The starting design is a nanobody that sits against a largely helical face of its target, a bacterial TfoX N-terminal domain-containing protein. All structures and binding effects described here are computational predictions, with no experimental measurements behind them.

The target sequence is: MPFSASLADRVRDAVAREPGVAEKRMFGGLAFLHRGNMLVGVHGDSLIARLGAEAADIALVESGVRPFDLTGTPMKGWVIVDADAIDSDVALRDWIGLALQFVRTLPPKASKSAGAPRKSSRPG

The starting nanobody is: QLQLVESGGGLVQAGGSMRLSCAASRNIYLDVLGWHRQAPGKQRELVAKIIGFLKKYADSVKGRFTISRDNTKNTVYLQMNSLKVEDTAVYYCAAKELATGEEYWGQGTQVTVSS

Backbone model:
Amino acid sequence: MPFSASLADRVRDAVAREPGVAEKRMFGGLAFLHRGNMLVGVHGDSLIARLGAEAADIALVESGVRPFDLTGTPMKGWVIVDADAIDSDVALRDWIGLALQFVRTLPPKASKSAGAPRKSSRPG
Amino acid sequence: QLQLVESGGGLVQAGGSMRLSCAASRNIYLDVLGWHRQAPGKQRELVAKIIGFLKKYADSVKGRFTISRDNTKNTVYLQMNSLKVEDTAVYYCAAKELATGEEYWGQGTQVTVSS
């Protein structure tokens, strides 16, 4: 399976009261978008978190945290948090809260679908 | 707009302890908070910073200094233990607003560590 259903349920519960959060399947995982901006994602048993450059740089010194690197090149402002670093709901909510702290500062994205990532389309 | 006011500095003997406080004029929930210091003739350097539950320290103070915050009092702290003469500097409280990137600095408080 491309992502843990149980972790996805835990994330869903953690953001249940946050307005503007929508789910979207992406890249073999599940993305949670806040007003059109990716907030966190579930890929395998790990959490992808958009923390912004300041928090990500600090987070990378934590055990169980590594650069987000889909293609071999790390993306600034993003981290992967391994399963053992989020095995408690307190830890999971802390990471999601940190991502919310950053993502709430971003302007909402205009999208054709609620929360959908922007993509190019071609006629024909 | 944010005003930051440091307090708690002064003279302390080497090996001693001191706690700095920084009062903010508004809530600081959406800010990266930190302490910097500047010794005479040297560049200002990061001492510690905090965002959410994450903390980072300069190598020179790891294990001796602790940054913390009390959001209900809009205050950030720096507990300094096992002080050394080389810790002598003006200490500045700083905040960076996440939404705008705007930086705010306090006026500084002098810490002098005597041997």

Residues are numbered sequentially along each chain, not by an antibody scheme. In the binder's CDR2 loop, Phe53 and Leu54 lie against target Trp95 and Leu98, Ile51 meets target Ala55, and Lys49 and Lys56 rest on target Ile58. Binder Lys49 and Lys96 form salt bridges with target Glu54. CDR1 and CDR3 both reach target Gln101, and CDR3 also touches Thr105.

How does the starting design respond to Leu54Tyr+Lys96Asn? The mutant ranks far lower. Binder Leu54 had nestled among target Ile58, Ala59, Glu62, Trp95 and Leu98, while Lys96 paired with target Glu54. The mutant cannot be placed reliably on the target. Crowding by the larger tyrosine is a possible cause, but the two substitutions cannot be judged separately.

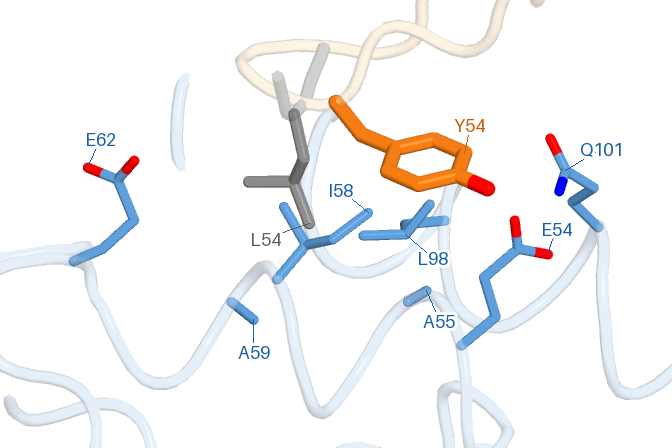
Leu54Tyr is shown with the old side chain in gray, the new one in orange, and target residues including Ile58, Glu62 and Leu98 in blue. Dashes in these pictures mark polar contacts in a single prediction; the text goes by what most predictions agree on, which may be fewer bonds.

What does Phe53Leu do on its own? It ranks far below the starting design. The binder's phenylalanine ring had lain against target Asp94, Trp95 and Leu98, and with leucine no dependable binding arrangement emerges. Since leucine is also hydrophobic, the ring's size or flat shape probably matters.

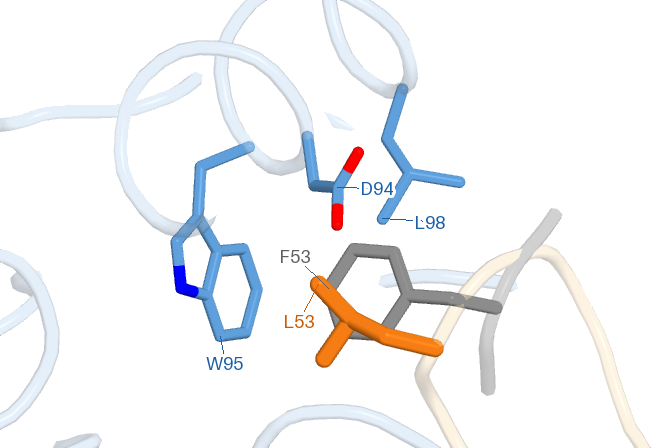
Phe53Leu is shown beside target Asp94, Trp95 and Leu98.

Where does Lys49Val+Lys56Trp land? It ranks lower, so the starting design remains the running best. Both new CDR2 side chains touch target Ile58, as the lysines did, but Val49 cannot form the salt bridge to target Glu54. Removing positive charge near an acidic surface may be the cost.

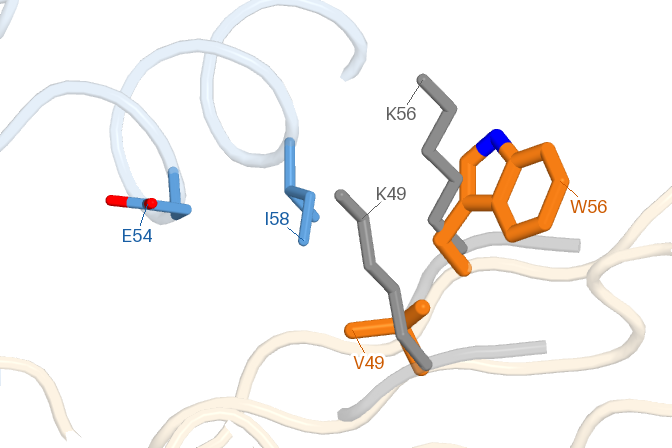
Lys49Val+Lys56Trp appears with target Glu54 and Ile58.

What comes of Val32Lys in CDR1? This mutant ranks lower. Binder Val32 had touched target Glu54, and lysine keeps that contact while adding a salt bridge, so the contacts alone do not explain the drop. Perhaps another positive charge is poorly accommodated where binder Lys49 and Lys96 already engage the same glutamate.

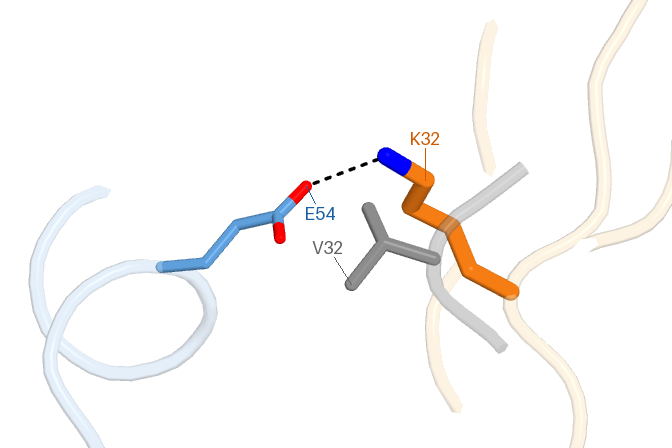
Val32Lys is drawn next to target Glu54.

How does Leu30Thr, also in CDR1, compare? It ranks higher and becomes the running best. The smaller, polar threonine rests on target Gln101 as leucine did, while binder Tyr29 loses its backbone hydrogen bond to that residue. Threonine may suit a polar neighbor better, although no new contact accounts for the gain.

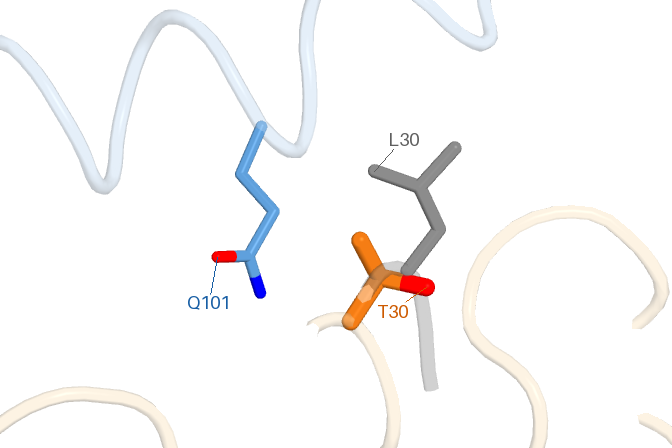
Leu30Thr is shown against target Gln101.

With Thr30 carried forward, what follows from Ile51Leu+Phe53Leu? The ranking falls far below the running best. Binder Leu51 keeps isoleucine's contacts with target Ala55 and Ile58 and adds target Leu98, and the binder's own Leu98 now reaches target Glu54. Binder Leu53, however, retains only target Asp94, letting go of Trp95 and Leu98. That loss is the likely problem, given how Phe53Leu fared alone.

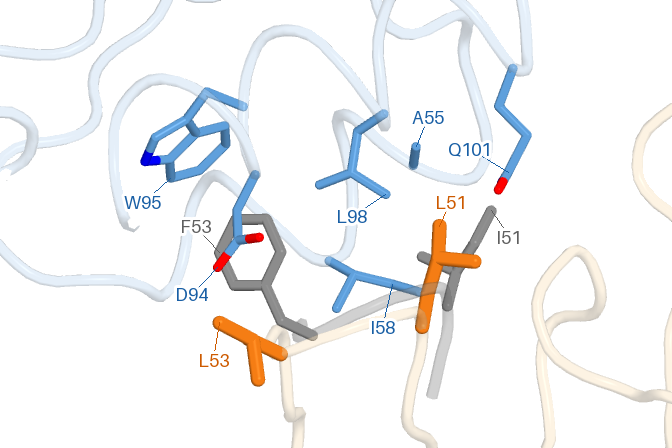
Ile51Leu+Phe53Leu appears among target Ala55, Ile58, Asp94, Trp95 and Leu98.

What is the effect of Gly52Leu+Ala99His? The pair ranks far lower. Binder Gly52 only grazed target Leu98, whereas Leu52 presses against it, as binder Ile51 now does too. In CDR3, His99 meets target Thr105 just as alanine did. The added contact does not explain the fall, though a branched hydrophobic side chain may fit awkwardly at this point in CDR2.

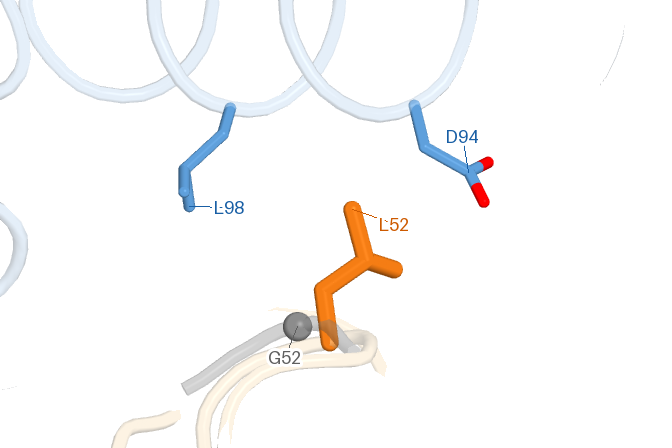
Gly52Leu is shown near target Asp94 and Leu98.

How does Ile51Val+Phe53Asn fare? It ranks below the running best. Binder Val51 holds target Ala55 and Ile58 and adds target Leu98, while the binder's Leu98 loses its packing against target Gln101. Asn53 exchanges the ring's broad contact for a hydrogen bond to target Asp94, which seems too little to make up for leaving target Trp95.

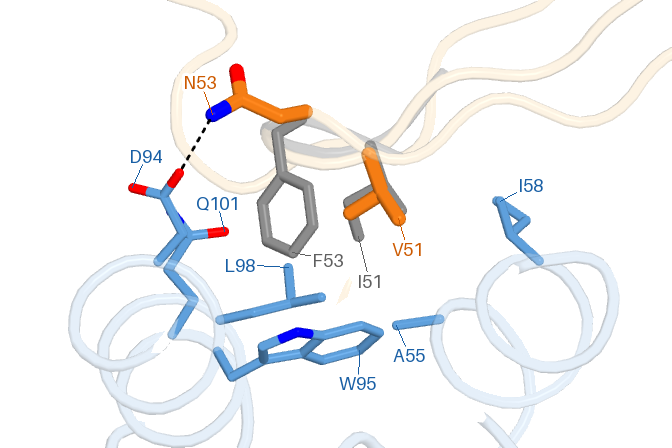
Ile51Val+Phe53Asn is drawn with target Ala55, Ile58, Asp94, Trp95 and Leu98.

What about Leu54Ile+Ala99His? It ranks about level, and the running best stays as it is. Binder Ile54 touches the same target residues as leucine, and His99 still lies on target Thr105. Both substitutions appear tolerated, which points to Leu52 as the likelier trouble in Gly52Leu+Ala99His.

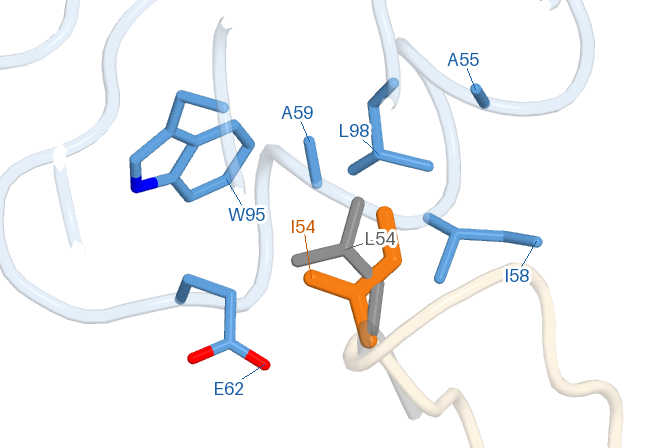
Leu54Ile is shown among target Ile58, Ala59, Glu62, Trp95 and Leu98.

Where does Phe53Ile+Leu54Arg leave the design? Its rank is essentially unchanged, and neither substitution is kept. Binder Ile53 gives up the ring's packing and merely brushes target Asp94. Arg54 leaves target Ile58, Ala59 and Leu98, but stays against Glu62 and Trp95 and forms salt bridges with Glu62 and Asp94. Binder Ile51 also gains target Leu98, and binder Lys56 gains target Asp57. The new charge pairs may offset the lost hydrophobic contact.

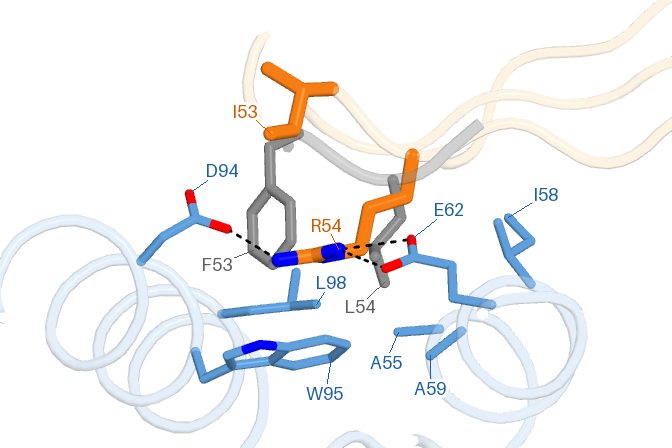
Phe53Ile+Leu54Arg appears with target Ile58, Glu62, Asp94, Trp95 and Leu98.

What does Ile51Val do by itself? It ranks about the same as the running best and is not adopted. The shorter valine still reaches target Ala55 and Ile58. This suggests that the drop with Ile51Val+Phe53Asn came mainly from replacing the phenylalanine.

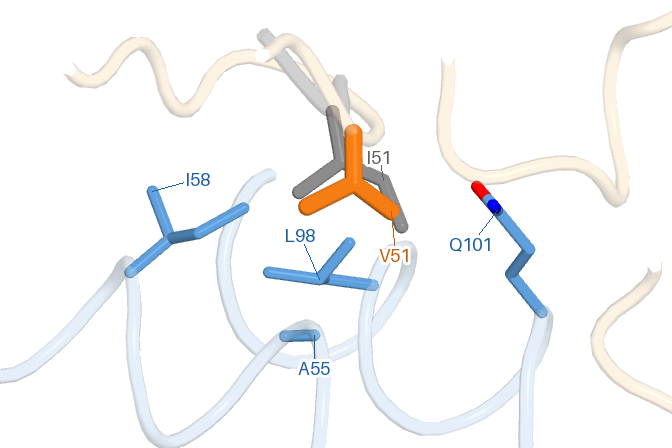
Ile51Val is shown with target Ala55, Ile58, Leu98 and Gln101.

How does the design take Gly52Asn+Lys96Tyr? The mutant ranks higher, and both substitutions join the running best. Where glycine scarcely reached target Leu98, binder Asn52 packs against it and hydrogen bonds to target Gln101. In CDR3, Tyr96 stays against target Glu54 without lysine's salt bridge. Binder Ile51 gains target Leu98, while binder Thr30 and Val32 lose their packing on target Gln101 and Glu54, respectively. A polar side chain plausibly suits position 52, but either substitution could be responsible.

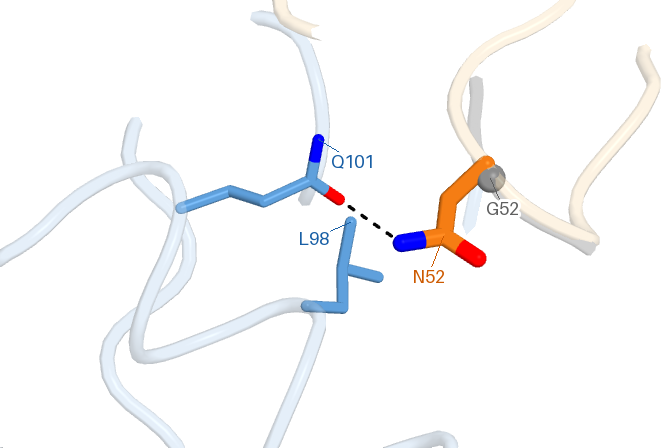
Gly52Asn is drawn beside target Leu98 and Gln101.

From there, what does Asn52Arg+Leu98Ile bring? It ranks higher again and becomes the running best. Binder Arg52 keeps asparagine's contacts, lies along target Gln101, and is long enough to hydrogen bond to the backbone of target Gly97. The binder's Leu98 had only skimmed target Gln101 and Thr105, whereas Ile98 settles on the hydrophobic ring of target Phe102. Binder Thr30 also returns to target Gln101, now with a backbone hydrogen bond. Both substitutions may contribute.

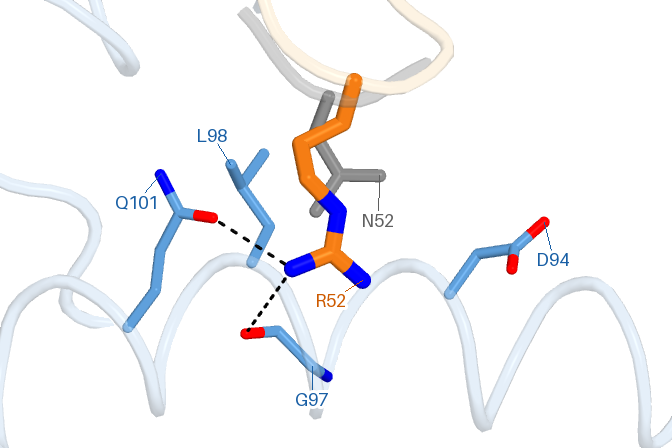
Asn52Arg is shown with target Asp94, Gly97, Leu98 and Gln101.

What happens with Tyr29Ala+Arg52Asn? The ranking hardly moves, so the running best keeps Tyr29 and Arg52. Binder Tyr29 had no stable contact, and alanine only grazes target Gln101. Asn52 still touches target Leu98 but lacks arginine's hydrogen bonds. Those bonds may therefore be dispensable, and binder Ile98 may have mattered in the preceding gain, though the change at position 29 clouds the comparison.

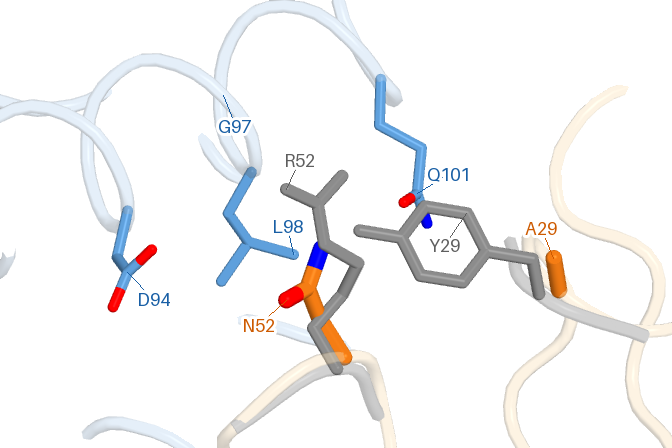
Tyr29Ala+Arg52Asn appears with target Asp94, Gly97, Leu98 and Gln101.

How does Arg52Leu+Ile98Thr compare? It ranks far lower. Binder Leu52 stays on target Leu98 but cannot make arginine's hydrogen bonds to Gly97 and Gln101. Thr98 still meets target Phe102, with less hydrophobic surface to offer. Leucine at position 52 again accompanies a large drop, suggesting a poor fit, although threonine may share the blame.

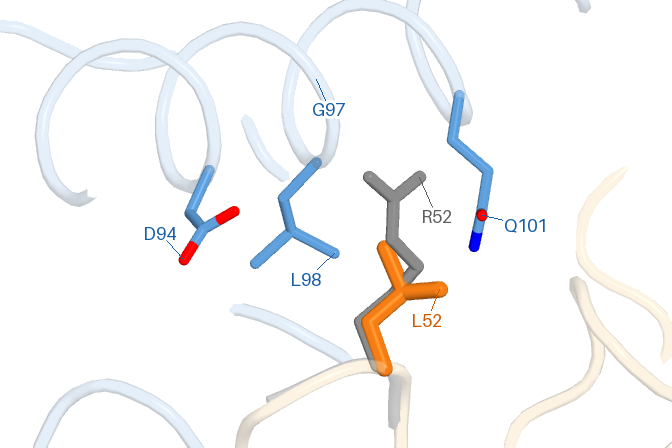
Arg52Leu is drawn near target Asp94, Gly97, Leu98 and Gln101.

What results from Lys49Ser+Ile98Met? This mutant ranks far below the running best. In that design, binder Lys49 forms a salt bridge with target Asp57 and rests on Ile58, while binder Ile98 meets target Phe102. The mutant's placement is too uncertain to read new contacts. Losing the lysine's charge and reach is a plausible cause, consistent with Lys49Val+Lys56Trp, but methionine's part is unknown.

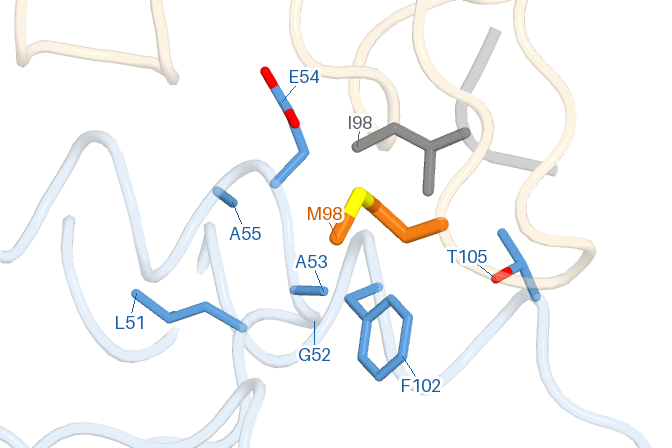
Ile98Met is shown with target residues including Glu54, Phe102 and Thr105.

Where does Arg52His+Phe53Tyr stand? It ranks lower. Binder His52 keeps the contact with target Leu98 and the hydrogen bond to Gln101, but no longer reaches Gly97. Tyr53 touches only target Asp94, losing Trp95 and Leu98, while binder Lys56 gains packing on target Asp57. Tyrosine's hydroxyl may shift the ring away from the hydrophobic patch, though histidine could also contribute to the drop.

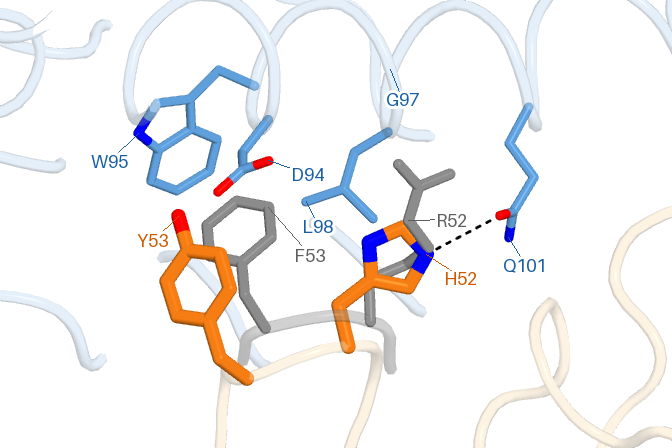
Arg52His+Phe53Tyr appears beside target Asp94, Trp95, Gly97, Leu98 and Gln101.

How does Thr30Gln+Phe53Glu fare? The pair ranks far lower and is set aside. Binder Thr30 had engaged target Gln101, and Phe53 had covered target Asp94, Trp95 and Leu98. No trustworthy arrangement is found for the mutant. Glutamate would bring negative charge next to an aspartate and a hydrophobic patch, a likely mismatch, but its effect cannot be separated from glutamine's.

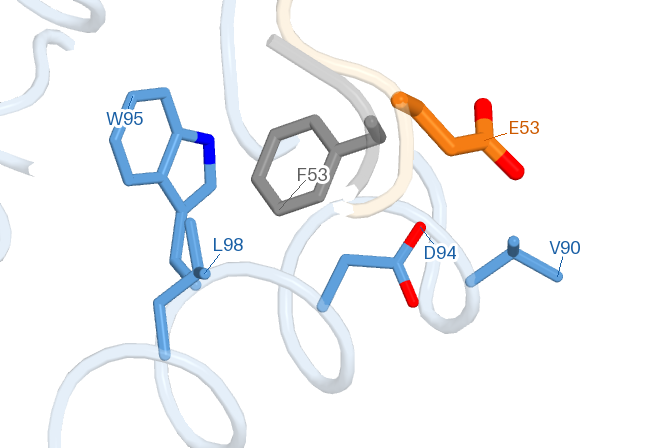
Phe53Glu is shown with target Val90, Asp94, Trp95 and Leu98.

The best design overall carries Leu30Thr+Gly52Arg+Lys96Tyr+Leu98Ile. It ranks far higher than the starting design, and its interface is predicted with confidence.

Its sequence is: QLQLVESGGGLVQAGGSMRLSCAASRNIYTDVLGWHRQAPGKQRELVAKIIRFLKKYADSVKGRFTISRDNTKNTVYLQMNSLKVEDTAVYYCAAYEIATGEEYWGQGTQVTVSS

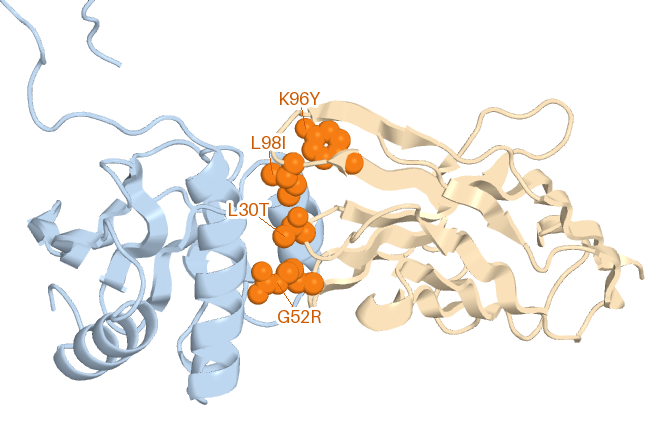
The whole final complex is shown with the target in pale blue, the binder in pale orange, and the side chains that differ from the start as orange spheres.

Against this target, the predictions favor a CDR2 that covers the hydrophobic patch of target Ile58, Trp95 and Leu98. Phenylalanine is preferred at binder position 53, where the only replacement to hold level is isoleucine paired with Arg54. Leucine or isoleucine suits binder position 54, and isoleucine or valine suits position 51. At position 52, the favored residues are arginine and asparagine, polar side chains that can also rest on target Leu98.

Around that core, the predictions favor keeping binder Lys49 and Lys56 near target Asp57 and Ile58, and placing Thr30 against target Gln101. In CDR3, Tyr96 on target Glu54 and Ile98 on target Phe102 belong to the best combination, though neither is tested alone. The predictions argue against Leu53 and against an extra lysine at binder position 32. Less directly, since the evidence comes from paired substitutions, they also disfavor Leu52, polar or acidic residues at position 53, and the removal of Lys49.